Side-chain swaps in a minibinder against a cyclophilin-like domain

The target was a cyclophilin-like domain-containing protein from Actinomycetes, possibly a single domain of it: MDDTVIGTIIRFTAASGPTIDVTLDEDNPAVRDLLTMLPLTLTFEDFNGVEKIAYPPREIQTAGAPPSSAGPGDLAIYVPWGDIAFFYEGTRGAPSADIVHLGVFAATLDQLEALEDGEVTVAVVE

The starting design was a 63-residue minibinder: NKHPIEASMPRAYYVKEQFIEKFPELSGKELEEKLRPELREMLEKRSKGNEEEKEKVIEEVLQ

In silico complex, binder last:
């Protein structure tokens, strides 16, 4: 049975115009909760030169989601802080209950840096 | 956002792990000297707590 969650694309659009499309490749409670919140407006900042992070207007519900790891090309939640993170650099760590996977993306440094310039809108594509 | 210091502990270890990966030639006292200000900056920006509490976290992570 094909699940409408997997394969869904959500688009992050920077105020200056560049976009990053994230493909949802996992069906878990956090992904489903995120979808109920869209469309969103987020503000991003850099964390440690390896992630671009933003805090949703409320915490995404992560109970029941499996532990995960994140590395370059992953969009994930760091559960203790409740932020959404584009992991764009560094190395993947061991799976942890602190990381919940949302989806995958490909982006240039310019696209990632654009996320920091004003409000980013997030919506389902289609 | 500033978070309870316990919520930042895994982030502090993550900062350390990424730093070691980026600078594999650093070890011992040199590693500690370069990593300490990075951990302090992260905790100051992201964590609640006073200076003493944050320094204790830094010492534990550098251990």

All structures and effects on binding were computed, and none was tested by experiment.

The binder met the target mainly through helix 1. Its A7, S8, P10 and R11 gathered around the target's Y78 and W81, with R11 also pairing with two acidic residues. Further along, its Y14 and V15 lay against target F47, and its Q18 and E21 reached the target loop carrying T91. From helix 2, M42, K45 and R46 together covered target E45, F47 and W81, while the binder's N1 and H3 rested on target Y55. Each trial made one swap in the best design so far, called the template, and was compared with it.

1. Y14W replaced a helix 1 tyrosine that lay against target F47 and V50. The swap was predicted to boost binding and entered the template. The tryptophan leaned instead on target F87 and G93 and hydrogen-bonded to E51, while binder Q18 gained a hydrogen bond to target T91. The indole probably suited this site by combining a broad face with an NH donor.

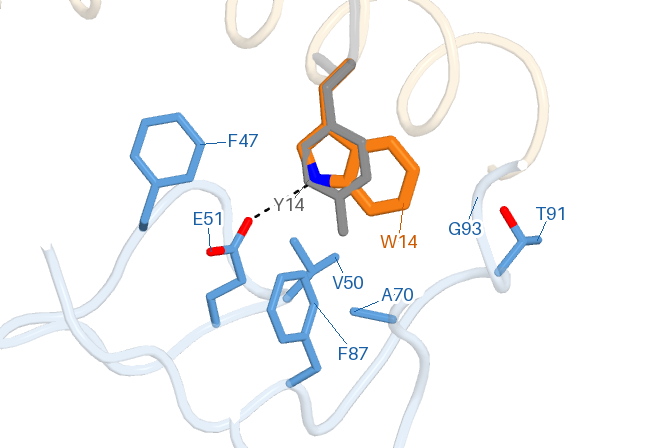
Y14W near target F47, E51 and F87, with the old side chain gray, the new one orange and target residues blue. These views use one predicted model apiece and draw its polar contacts as dashes; a bond that most other predictions lack is treated as absent in the text.

2. R11P removed a helix 1 arginine that touched target F47, Y78 and W81 and formed salt bridges with E51 and D83. Predicted binding diminished sharply, and no reliable pose emerged. Proline has neither arginine's reach nor its charge, and it may also have distorted the helix.

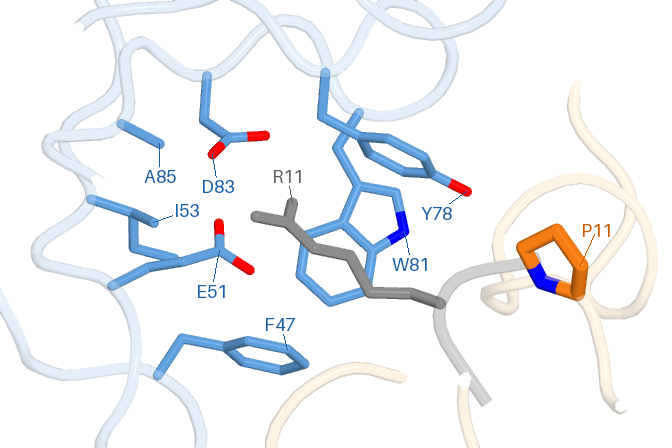
R11P, overlaid on the template's pose, near target E51, Y78 and D83.

3. R46Y changed a helix 2 arginine that paired with target E45 and rested on W81. This was predicted to diminish binding greatly. The binder could not be placed with confidence, perhaps because the long, rigid phenol did not fit beside target W81.

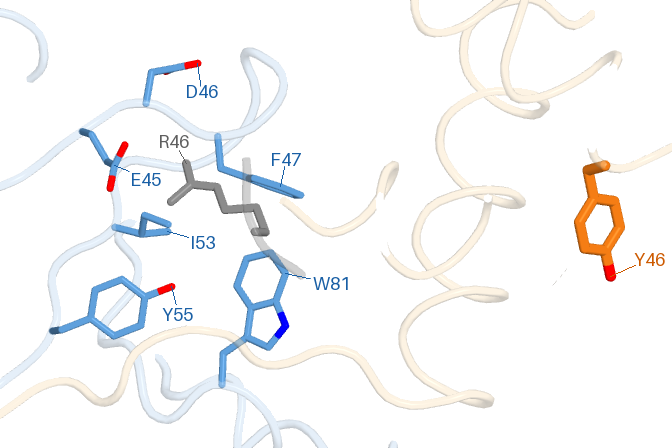
R46Y, overlaid on the template's pose, near target E45, F47 and W81.

4. R46H exchanged the same arginine, beside target E45 and W81, for histidine. Modelled binding was boosted, and H46 joined W14 in the template. The salt bridge was gone, but the histidine touched both F47 and W81 of the target. A compact ring apparently suited this aromatic patch well enough to outweigh the lost charge pair.

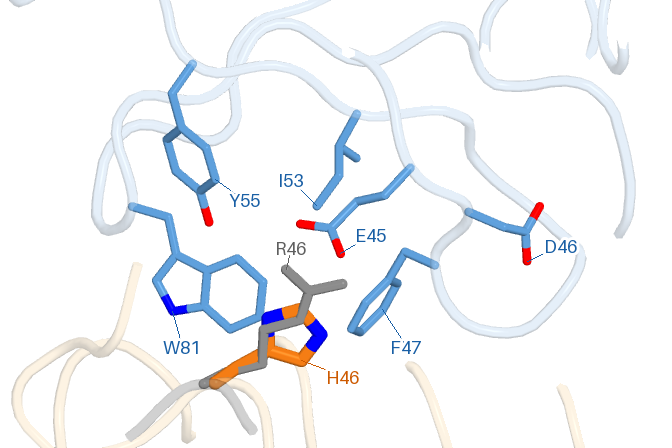
R46H near target E45, F47 and W81.

5. A7I enlarged a helix 1 alanine that sat against target P80 and made backbone hydrogen bonds to Y78 and W81. The swap was predicted to diminish binding severely and left the pose uncertain. Where the backbone approached the target so closely, a branched side chain probably had no room.

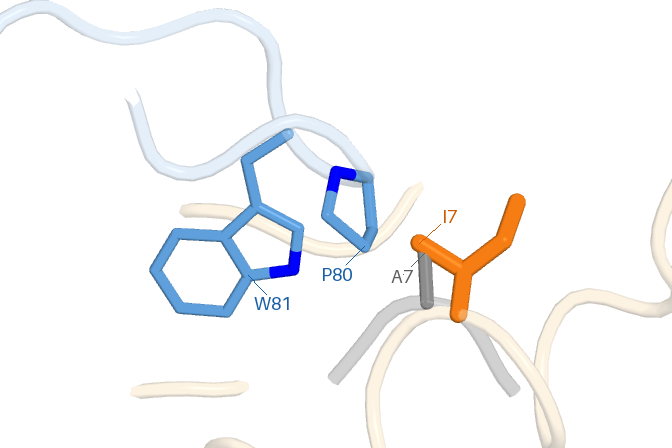
A7I near target P80 and W81.

6. R11S put serine in place of the arginine spanning the target's aromatic patch and its E51 and D83. Expected binding was greatly diminished, with no dependable pose. Serine was presumably too short to cover the rings, and it offered the acids no opposite charge.

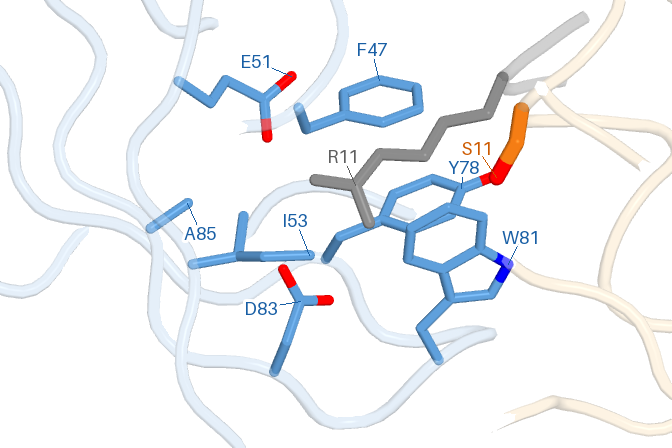
R11S near target F47, E51, W81 and D83.

7. V15G removed a helix 1 side chain that touched target F47 and N48. Predicted binding was about unchanged, and the template kept valine. Glycine only grazed target N48, binder W14 lost target E51 and G93, and binder Q18 lost a hydrogen bond to target T91. Binder P10 newly reached target D98, but the contacts did not clearly explain why the losses cost so little.

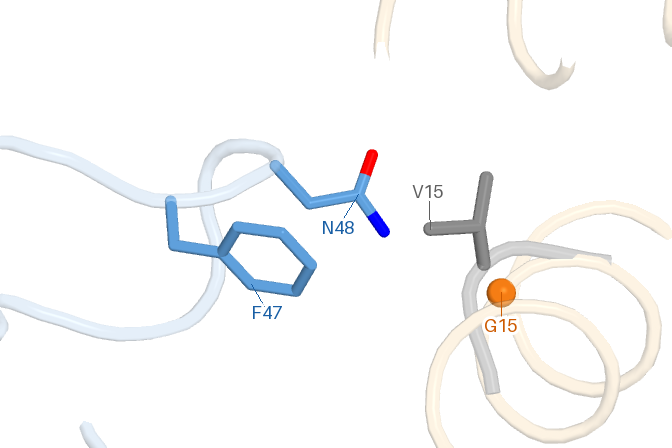
V15G near target F47 and N48.

8. S8Y replaced a helix 1 serine that nestled against target W81 and hydrogen-bonded to it. Binding was predicted to diminish steeply, and no trustworthy pose was found. Tyrosine also has a hydroxyl, but carries it beyond a ring that was probably too bulky here.

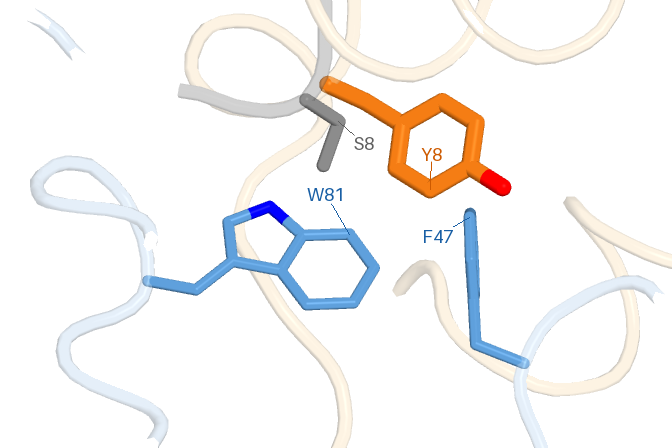
S8Y near target F47 and W81.

9. A7G took away the methyl group that met target P80. This greatly diminished computed binding. The backbone hydrogen bonds survived, but the P80 contact vanished and binder S8 no longer packed against target W81. Together with trial 5, this suggested a space sized for alanine, although glycine may also have loosened the helix.

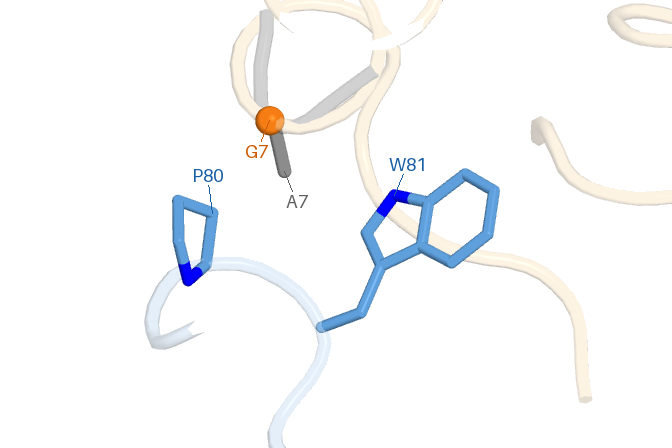
A7G near target P80 and W81.

10. W14I replaced the tryptophan that bonded to target E51 and lay on F87 and G93. It was predicted to diminish binding. Isoleucine merely brushed the target, binder V15 lost target F47, and binder Q18 traded its hydrogen bonds to target T91 for contact with V50. The large ring had probably helped seat this whole stretch of helix.

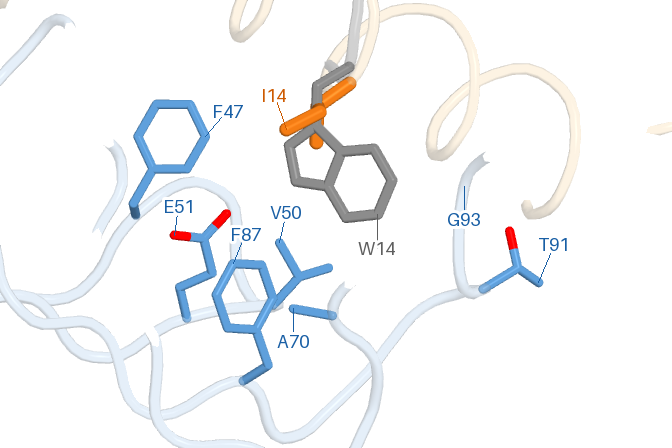
W14I near target V50, E51, F87 and G93.

11. H46Q substituted glutamine for the histidine lying against target F47 and W81. Modelled binding diminished by a wide margin. Glutamine kept the W81 contact and hydrogen-bonded to target E45, but lost F47. A hydrogen bond from a flexible side chain seemed a poor replacement for the ring's fit.

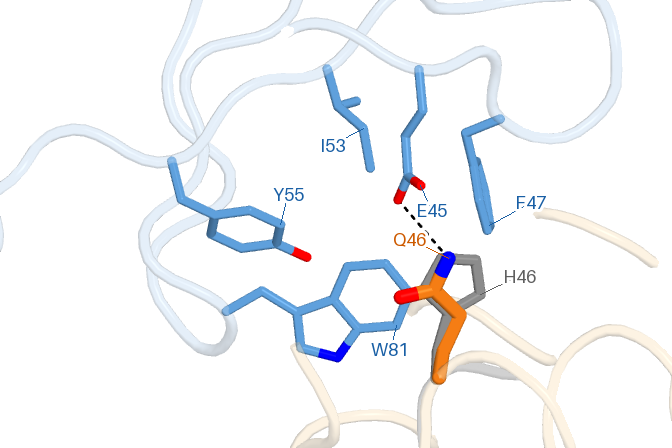
H46Q near target E45, F47 and W81.

12. V15S introduced a hydroxyl where valine met target F47 and N48. The swap was predicted to diminish binding heavily. Serine hydrogen-bonded to N48 but left F47, binder W14 lost target E51 and F87, and binder Q18 lost a bond to target T91. Since glycine was tolerated, lost bulk alone was an unlikely cause, and the new polar contact may have shifted the helix unfavorably.

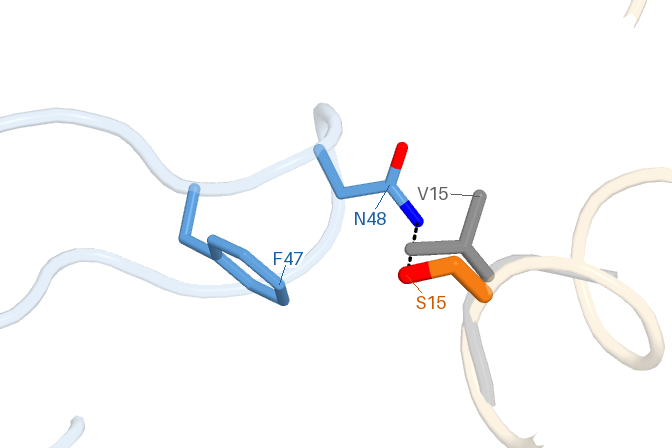
V15S near target F47 and N48.

13. H46S shortened the helix 2 residue that bridged target F47 and W81. Predicted binding diminished, though less than with glutamine. Serine touched only W81, and binder K45 lost its salt bridge to target E45. Leaving F47 was again a plausible cost, but the contacts did not explain why glutamine fared worse.

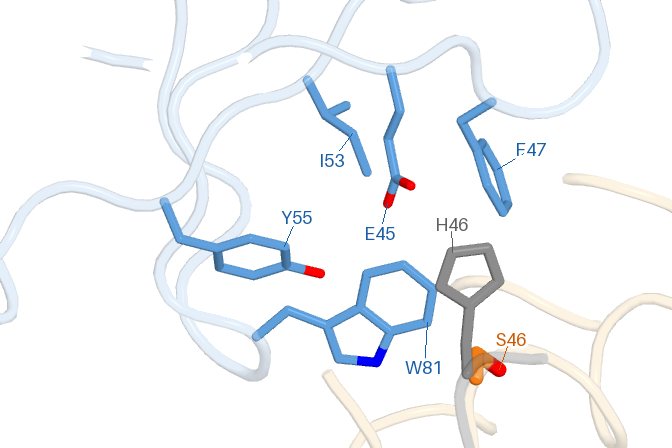
H46S near target E45, F47 and W81.

14. R11L placed a hydrophobic residue where arginine engaged both the target's aromatic rings and its acids. Binding was predicted to diminish greatly. Leucine still touched target F47, Y78 and W81, but the salt bridges disappeared, as did the contacts of binder W14 with target E51 and binder M42 with target W81. Covering the rings was apparently insufficient without the positive charge.

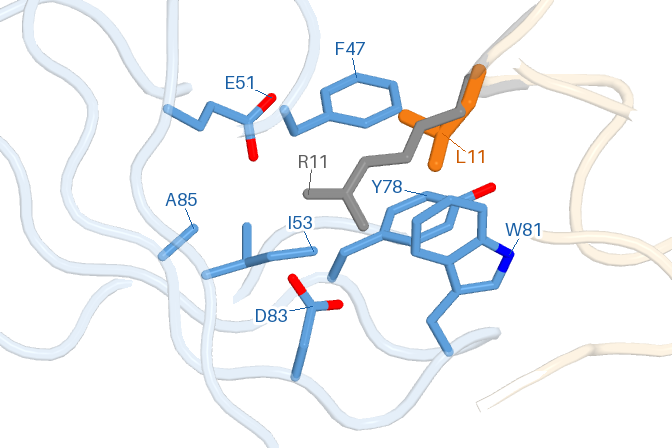
R11L near target F47, E51, Y78, W81 and D83.

15. V15L lengthened the side chain next to target F47 and N48. This diminished expected binding. Leucine kept both contacts, but binder W14 and Q18 lost hydrogen bonds to target E51 and T91, respectively. Those bonds were also lost with the tolerated glycine, so crowding by the larger residue may have been the cause.

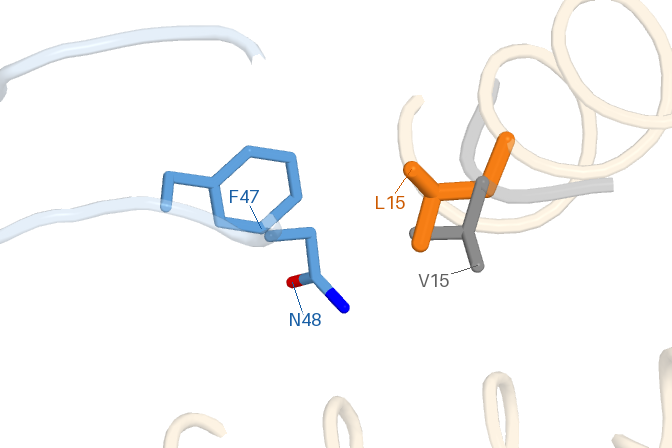
V15L near target F47 and N48.

16. M9I changed a helix 1 methionine that had no consistent contact with the target. The swap was predicted to boost binding and was carried forward with W14 and H46. Isoleucine made no lasting contact either, so the interface did not explain the gain. An effect on the binder's own packing was one possibility.

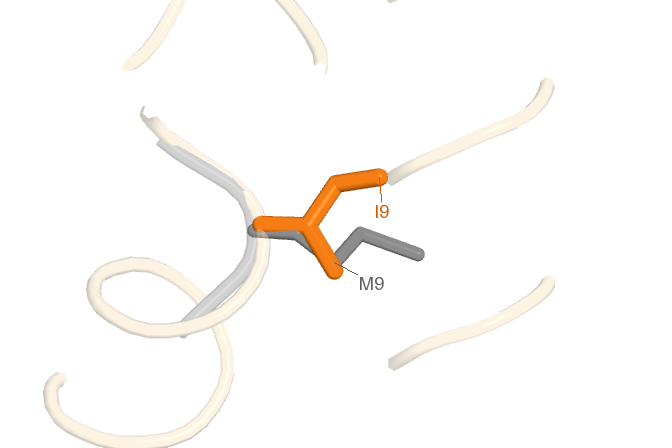
M9I, with no target residue near enough to be drawn.

17. N1I altered the binder's first residue, which rested on target Y55. Computed binding stayed about level, so the template retained asparagine. Isoleucine made the same contact, suggesting that this chain end was fairly indifferent to polarity.

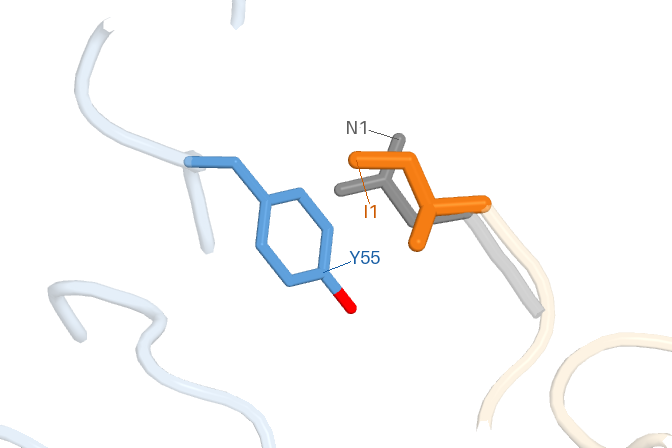
N1I near target Y55.

18. P10Y replaced a helix 1 proline that touched target Y78. It was predicted to diminish binding. Tyrosine kept that contact and reached target S96 and I99, and binder Q18 met target V50, but binder R11 lost its backbone hydrogen bond to Y78. The added bulk may have gained peripheral contacts by disturbing a central one.

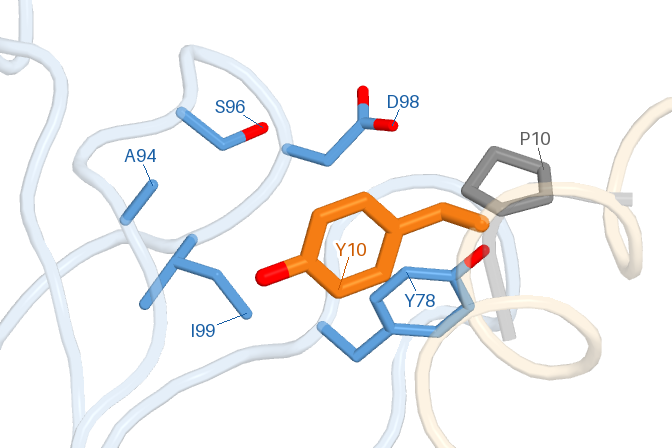
P10Y near target Y78, S96 and I99.

19. H46Y set a larger ring where histidine met target F47 and W81. Predicted binding diminished drastically, and the binder had no reliable placement. As in trial 3, aromatic character alone did not suffice, probably because tyrosine exceeded the available space.

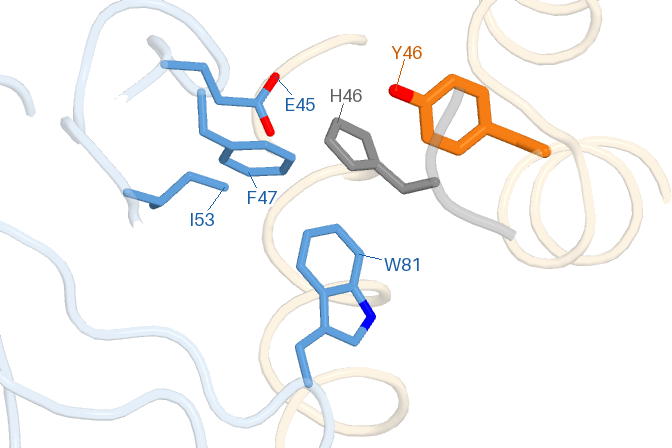
H46Y, overlaid on the template's pose, near target E45, F47 and W81.

The best design overall carried Y14W, R46H and M9I. It had a confidently modelled interface and was predicted to bind far better than the start: NKHPIEASIPRAYWVKEQFIEKFPELSGKELEEKLRPELREMLEKHSKGNEEEKEKVIEEVLQ

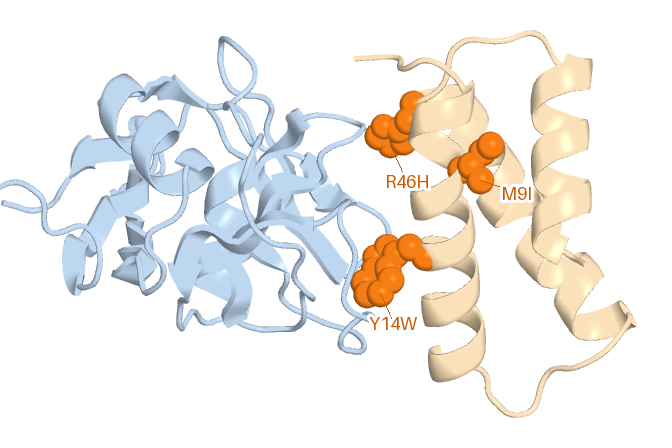
The final complex, with the target pale blue, the binder pale orange and the side chains that differ from the start as orange spheres.

The predictions favored a binder fitted closely to the target's F47, Y78 and W81, with polar partners for the neighboring E51 and D83. Arginine at binder position 11 served both needs, and every replacement tried was costly. Position 14 did best with tryptophan, a broad ring able to donate a hydrogen bond, and position 46 with histidine, a small ring touching target F47 and W81. The close approach to target P80 and W81 favored alanine at binder position 7 and serine at 8. Position 15 accepted valine or glycine, and isoleucine was preferred to methionine at 9, away from the interface.

The predictions argued against added bulk at binder positions 7, 8, 10 and 15, glycine at 7, serine at 15, isoleucine at 14, and tyrosine, glutamine or serine at 46. They favored preserving the fit and charge at the center of the site over simply adding contacts.